Recognition of a Tse2 toxin domain by a helical minibinder

The starting design was a 79-residue minibinder directed at a bacterial Tse2 ADP-ribosyltransferase toxin domain-containing protein. All structures and binding effects here were computed, not measured, and may be mistaken.

Target: MPRLFRAMKEGEGGLPEEGESARTLGIRPGIDVPVNTPEELFRPGQGGLSVSPDDPLNFPMFRRPPEYQGVGKDQVWTITAAELEPDLAYRPDPTSARHGFIEPARPMTLADYQRALARTRGLWRKATPAAAKRRDSNDA

Starting binder: GYSEAEKEKIRENAEELKEILEEKLPNASPEAIEEYKKEAEAVYKNQMGGVEIDKSGYSLAELKTFIADFIEYLEDLLQ

Here is the predicted structure of the unmutated complex.
């Protein structure tokens, strides 16, 4: 079960902010997914919320903060693929080992999918890199 | 802080990416999509000081999301 990572703005209660933007928990209709209206059916295999598996360094530099060697300003959050069940699932991007989607586990309306994403809000945890001190710098 | 010259370049890059996302990619043939991917990668490289994207391929979904994300990033720099 891979760990999934996404840089998102911190909102109320120390949890990811919900929204339809690059920096929030939610998708942009017609951009992240091919469906445009809340009533349209959205199906597995049609994209979803972009995440990076296994390592936050899989993000492009502009999406990750300085503690992950990037230039972004948002906190990195993590969730496991198992925690998405039963309404959501992780789908790897077949053309990129650095990318994948949180998608609907079955056909549902776009509105229901966005609500399913919102229900995960309390499951995301803040990710930080392990503190790194070079052993040789401490020997001096 | 960015200089006015730097902000103007950021705006130009964001506008070029918006054109790709909103005007060029819709209904594009597979060959055209590959060409527009290269154009978007060139804008990214130009903006990021020559830093290249370290993978050679994007799915169409990843490409659209990447472009939209990068536009938002550039617009945030202008705020």
């Amino acid at each position: 079960m891979p760990r999934l990572f996404r840089a998102m703005k911190e909102g109320e209660g120390g949890l990811p902010e919900e929204g339809e933007s690059a920096r929030t928990l939610g998708i942009r209709p017609g951009i992240d997914v091919p469906v445009n209206t809340p009533e349209e059916l959205f199906r597995p295999g049609q994209g979803g919320l972009s995440v990076s598996p296994d390592d936050p360094l899989n993000f492009p530099m502009f999406r990750r903060p300085p503690e992950y060697q990037g230039v972004g300003k948002d906190q990195v959050w993590t969730i496991t693929a198992a925690e998405l069940e039963p309404d959501l699932a992780y789908r790897p991007d077949p053309t990129s080992a650095r990318h994948g989607f949180i998608e609907p586990a079955r056909p549902m309306t776009l509105a229901d999918y966005q609500r399913a994403l919102a229900r995960t809000r309390g499951l995301w945890r803040k990710a930080t890199p392990a503190a790194a001190k070079r052993r040789d710098s401490n020997d001096a | 802080g960015y200089s006015e010259a730097e902000k103007e370049k950021i705006r130009e890059n964001a506008e070029e990416l918006k054109e790709i996302l909103e005007e060029k990619l819709p209904n594009a043939s597979p060959e055209a999509i590959e060409e527009y991917k290269k154009e978007a990668e060139a804008v990214y490289k130009n903006q990021m000081g020559g830093v290249e994207i370290d993978k050679s391929g994007y799915s169409l979904a990843e490409l659209k999301t990447f472009i939209a994300d990068f536009i938002e990033y550039l617009e945030d720099l202008l705020q």

The binder lay against the target mainly through its third helix. Its Y44, F66, F70 and Y73 gathered around target F62, while M48 and V51 touched target M61. Binder D69, E72 and D76 formed salt bridges with the target's R28, R63 and R23, and binder S59 and E62 sat by the target loop running from D93 to H99. Each mutant was made from, and compared with, the best design so far, called the incumbent.

Mutant 1. K55L replaced a loop lysine that had no lasting contact with the target. The predicted verdict was beneficial, and the mutant became the incumbent. Leucine made no lasting contact either. Binder Y44 gained a hydrogen bond to the backbone of target M61, while binder D54 and K64 lost polar contacts. The benefit was presumably indirect, as the contacts did not explain it.

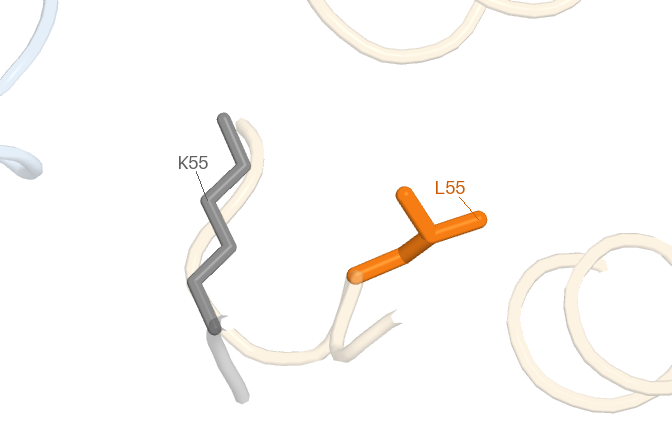
K55L with the old binder laid onto the new pose and no target residue near enough to draw; close-ups show old side chains in gray, new ones in orange and target residues in blue. The close-ups each come from a single predicted structure, whose polar contacts are dashed; some don't hold up in repeat predictions, and the text doesn't count them.

Mutant 2. Y44K and D69S altered two interface residues. Y44 had touched target M61 and F62, and D69 had bridged target R28 and R63 while resting on A22 and F62. The predicted effect on binding was a large reduction. No reliable pose emerged. Losing either the aromatic packing or the paired charges could have been responsible.

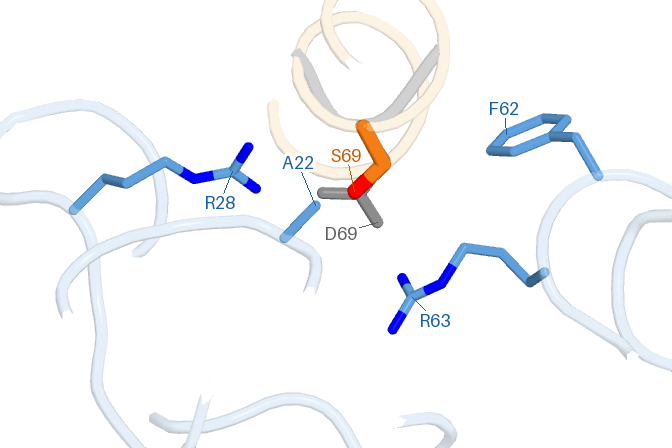
D69S laid onto the earlier design's pose, with target A22, R28, F62 and R63.

Mutant 3. E19A changed a first-helix residue with no persistent target contact, and I53L a loop residue lying against target P60. With these mutations the modelled interaction was reinforced, and both were carried forward. L53 still met P60. Binder S59 and E62 gained hydrogen bonds to target D93 and S96, and A61 reached target F101, though other contacts lapsed. The binder may have settled better against that loop, but neither mutation could be credited alone.

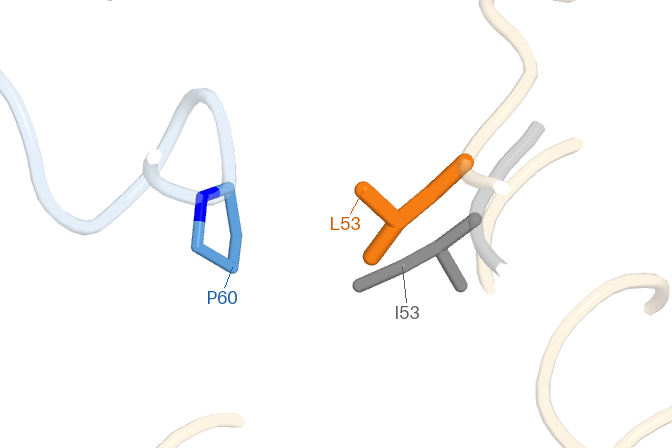
I53L beside target P60.

Mutant 4. F70L exchanged one of the rings that lay against target F62. The mutant was computed to be detrimental. Leucine still touched F62, as binder M48 now did too. The short, branched side chain probably fitted this spot less well, despite remaining hydrophobic.

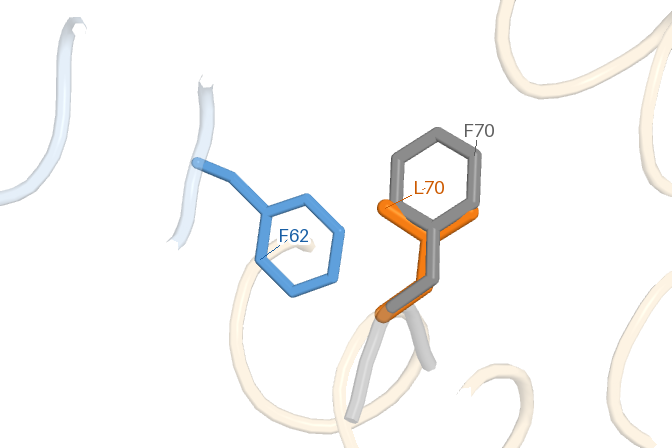
F70L beside target F62.

Mutant 5. S59N, A61E, E62L and D69F were combined. S59 had bonded to target D93, A61 had touched F101, E62 had met target S96, R98 and H99, and D69 had paired with R28 and R63. Against the incumbent, predicted binding fell sharply. The model could not place the binder with confidence. A phenyl ring between two arginines was a plausible cause, though only one of several.

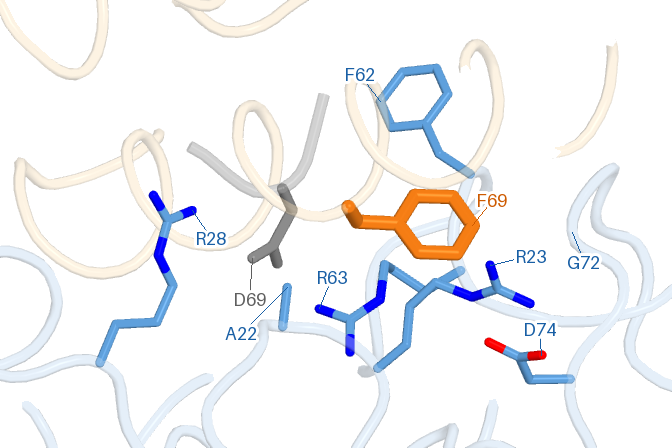
D69F among target A22, R23, R28, F62 and R63.

Mutant 6. D69H alone replaced the aspartate that bridged target R28 and R63. Through this mutation the predicted interaction was severely undermined, and no dependable pose remained. Histidine is larger and largely neutral, so it probably could not satisfy the two arginines. The loss of D69 might likewise have sufficed to explain mutants 2 and 5.

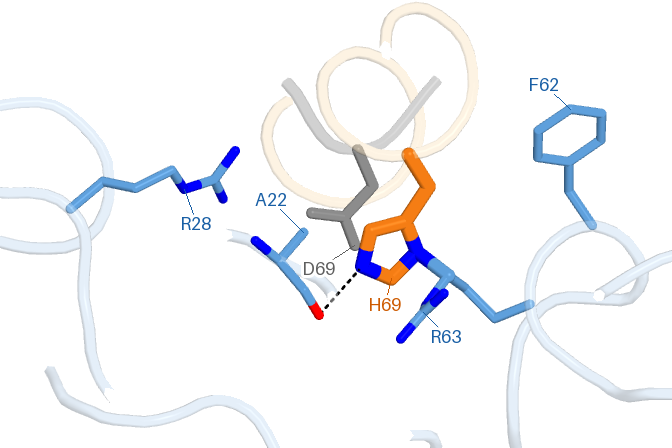
D69H with target A22, R28, F62 and R63.

Mutant 7. G57K, T65R, E72H and D76Y came together. G57 had grazed target T95 and S96, T65 had bonded to S50, and E72 and D76 had paired with target R28 and R23. The computed verdict was strongly detrimental, with no credible pose. Removing two acids and adding two bases probably ill suited an arginine-rich surface.

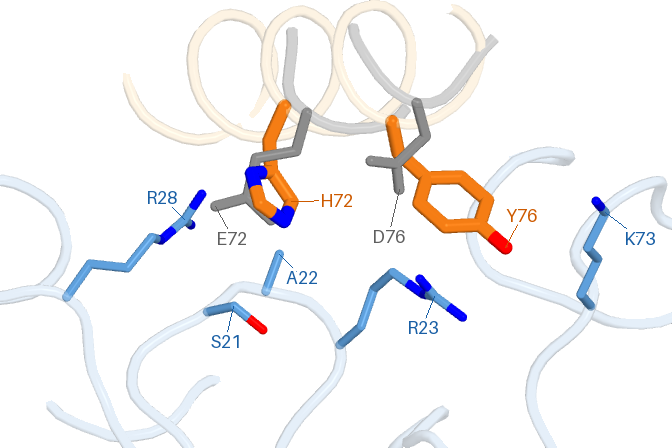
E72H and D76Y near target S21, A22, R23, R28 and K73.

Mutant 8. Y44L, E62P, F66Q and D69S replaced residues that had met, respectively, target M61 and F62, the loop around S96, P60 and F62, and R28 and R63. The expected effect on binding was a steep reduction. L44 made no steady contact, and the new proline and glutamine only brushed the target. S69 hydrogen-bonded to target R28 but supplied no salt bridge. Both packing and charge pairing had been thinned, and proline may also have disturbed the helix.

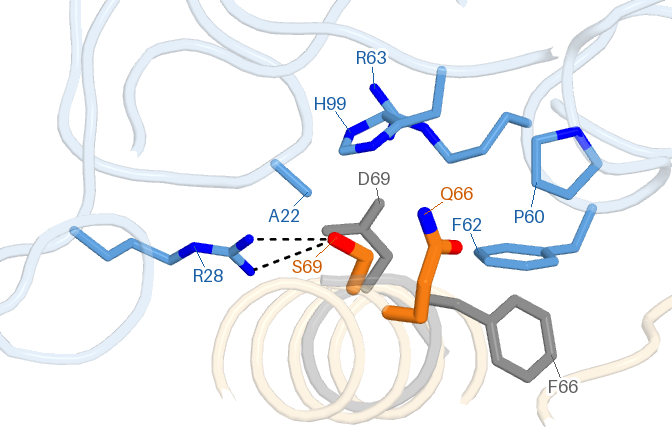
D69S and F66Q with target R28, P60, F62, R63 and H99.

Mutant 9. M48W, F66W, E72N and Y73R changed three residues around target F62, of which M48 had touched it only lightly, and the glutamate paired with target R28. The modelled interaction was badly weakened, and the binder's position became uncertain. The tryptophans may have crowded F62, while the other two mutations shifted the charge unfavorably beside the target's arginines.

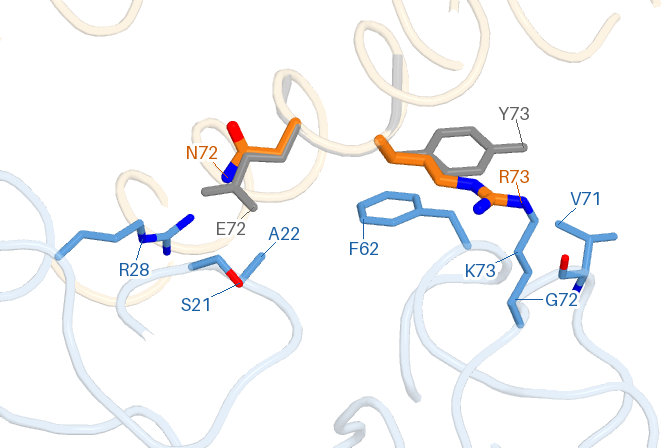
Y73R and E72N laid onto the earlier design's pose, near target A22, R28, F62, V71 and K73.

Mutant 10. L53W and A61M enlarged residues that had rested on target P60 and F101. The pair was predicted to be detrimental. W53 spread over target N58, F59 and P60, and the new methionine reached target P34 and Q46, but binder E62 and T65 lost their hydrogen bonds. The added bulk may have displaced the third helix from its polar partners.

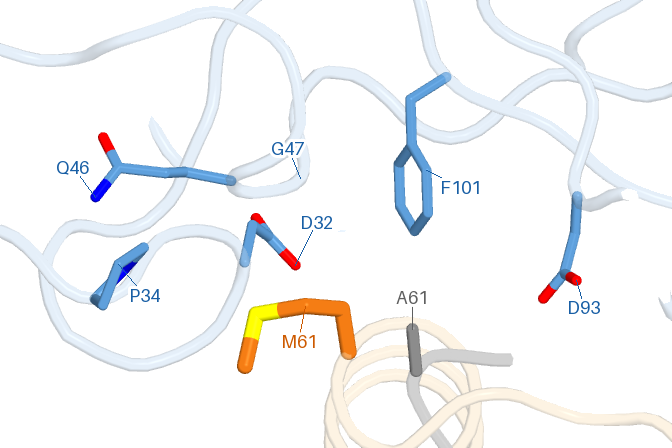
A61M with target D32, P34, Q46 and F101.

Mutant 11. M48Y, L53F, E62K and Y73H altered a light contact near target M61 and firmer ones with target P60, the S96 loop and F62. Relative to the incumbent, computed binding was greatly reduced. Yet Y48 and F53 packed more widely, H73 kept contact with F62, and K62 formed a salt bridge with target D93, relieving a like-charge pairing. Binder S59, A61 and T65 lost contacts, but the size of the decline had no clear explanation.

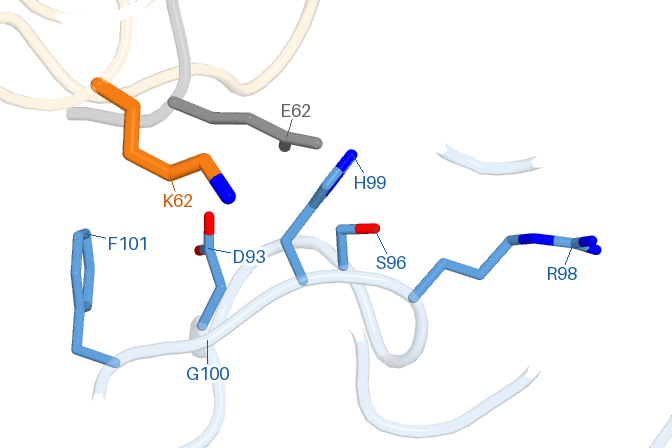
E62K with target D93, S96, R98, H99 and F101.

Mutant 12. E62R, T65I, F66Y and E72L replaced hydrogen-bond partners of target S96 and S50, a ring on target P60 and F62, and a salt-bridge partner of target R28. Owing to these mutations the predicted interaction was undermined. R62 kept the bond to S96 and I65 lay against target D32 and F101, but Y66 lost P60 and L72 could not pair with R28. Those losses may have outweighed the new packing.

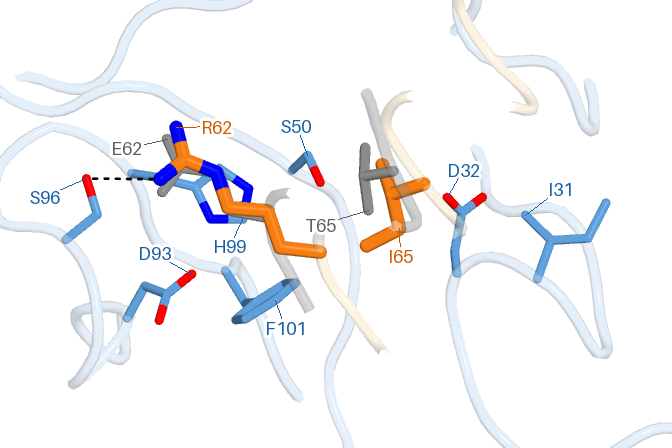
E62R and T65I with target D32, S50, D93, S96, H99 and F101.

Mutant 13. Y58E and E62S changed a tyrosine lying on target R98 and the glutamate that met target S96, R98 and H99. The mutant was judged strongly detrimental in the model. S62 bonded to target D93, but E58 brought a negative charge near that same aspartate, and binder S59 lost its bond to it. Repulsion and reduced packing on R98 and H99 were both plausible causes.

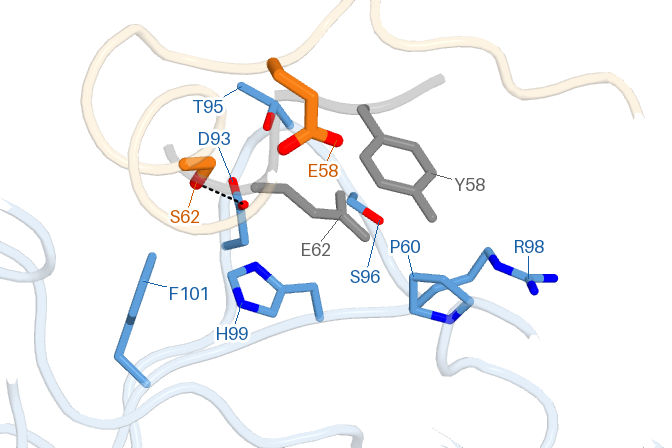
E62S and Y58E with target D93, S96, R98 and H99.

Mutant 14. I10M, L63F and K64R changed residues without stable target contacts, and T65I removed the hydroxyl bonded to target S50. The predicted effect on binding was an improvement, and all four entered the incumbent. R64 hydrogen-bonded to the backbone of target I31 and I65 packed against S50, while binder A61 left target F101. M10 and F63 could have acted through the binder's own fold. Credit could not be apportioned, but T65I, also present in mutant 12, was evidently tolerable.

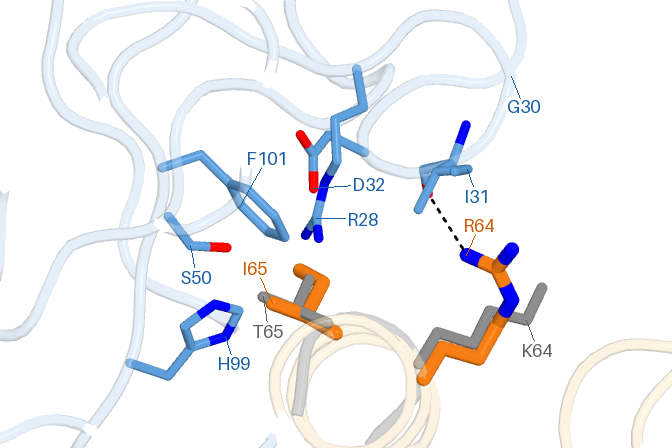
T65I and K64R with target G30, I31, D32 and S50.

Mutant 15. S59N, I65L, E72Q and D76G replaced the binder's partners of target D93, S50, R28 and R23, respectively. With this set the computed interaction was deeply undermined, and no trustworthy pose was found. Glutamine kept the shape of E72 but not its charge, and glycine removed another acid, so lost salt bridges were a likely contributor.

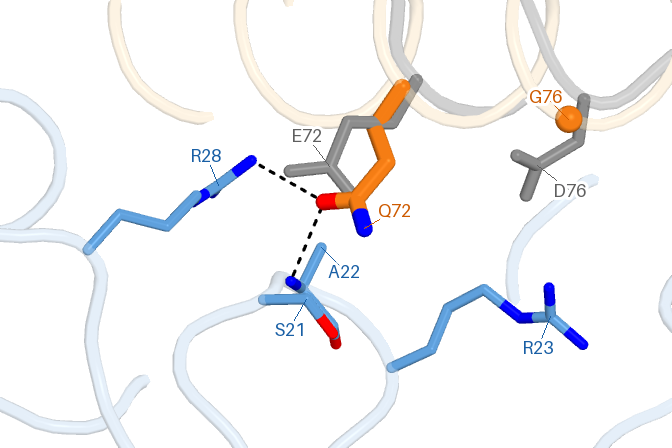
E72Q and D76G near target S21, A22, R23 and R28.

Mutant 16. I65V and F70M altered the side chains resting on target S50 and F62. The predicted verdict was inconsequential, and the incumbent stayed. V65 only skimmed target R28, D32 and S50, while M70 maintained contact with F62 and binder M48 joined it. Flexible methionine may have adapted where leucine had not, although the two mutations could also have offset each other.

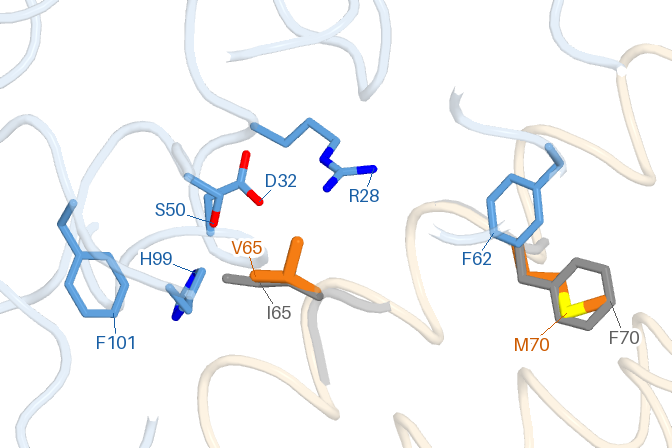
I65V and F70M with target R28, D32, S50 and F62.

Mutant 17. V51I, E62Q, R64F and F66Y changed residues that had met, in order, target M61, S96 and H99, the I31 backbone, and P60 and F62. Judged against the incumbent, predicted binding dropped greatly. I51 and Y66 kept their partners, but Q62 bonded to target T95 instead, and F64 touched I31 without a hydrogen bond. Binder Y44 and L53 both left target P60, suggesting that several modest changes had together shifted the fit.

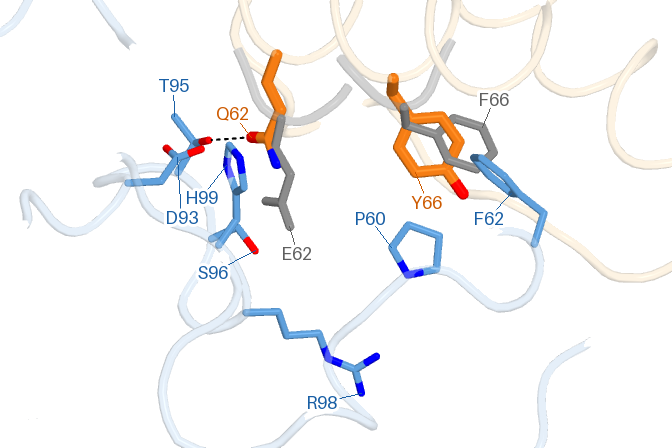
E62Q and F66Y with target P60, F62, T95, S96 and H99.

Mutant 18. I65Y and E72I replaced the isoleucine on target S50 and the glutamate that held target S21, A22 and R28. The modelled interaction was heavily undermined, leaving no convincing pose. Tyrosine may have been too large for its site, and isoleucine could supply neither the salt bridge to R28 nor the side-chain hydrogen bond to the A22 backbone.

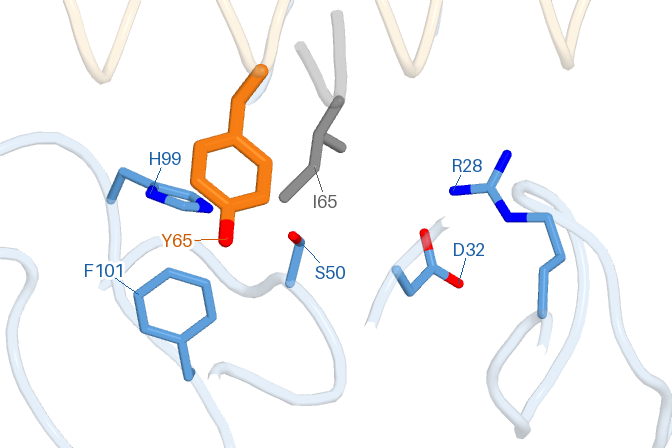
I65Y with target R28, D32, S50, H99 and F101.

The best design overall was mutant 14, which carried I10M, E19A, I53L, K55L, L63F, K64R and T65I. It was predicted to bind far better than the starting design, with a confidently modelled interface.

Final binder: GYSEAEKEKMRENAEELKAILEEKLPNASPEAIEEYKKEAEAVYKNQMGGVELDLSGYSLAEFRIFIADFIEYLEDLLQ

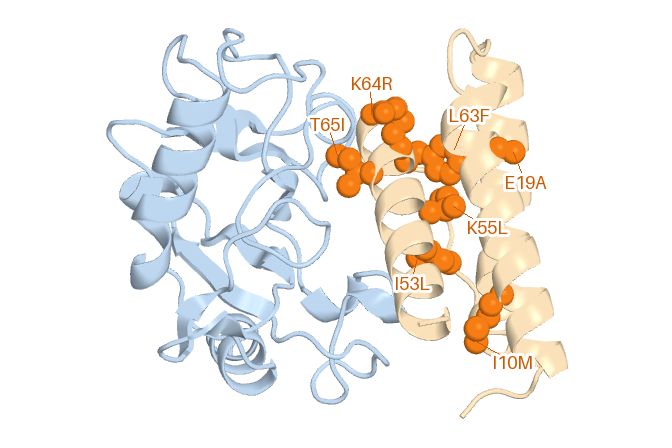
The final complex, with the target pale blue, the binder pale orange and side chains that differed from the start as orange spheres.

The predictions favored a binder that offered acids to the target's arginines and hydrophobic side chains to its P60, M61 and F62. Aspartate at binder position 69, between target R28 and R63, had the clearest support. Every mutant lacking E72 or D76 also fared worse, though each carried other mutations. Around the hydrophobic patch, the preferred arrangement was aromatic Y44, F66, F70 and Y73, flanked by M48, V51 and L53. Position 70 appeared to accept methionine, but leucine was unfavorable.

At the polar edge, the predictions favored keeping S59 for target D93 and E62 for target S96 and H99. No mutant replacing E62 improved, despite its nearness to D93, although none changed it alone. Arginine at binder position 64 could reach the target backbone, and position 65 accommodated the compact, beta-branched threonine, isoleucine or valine. On this evidence, the changes to avoid were neutralizing the third helix's acids, adding bulk at the interface, and trading away several established contacts at once.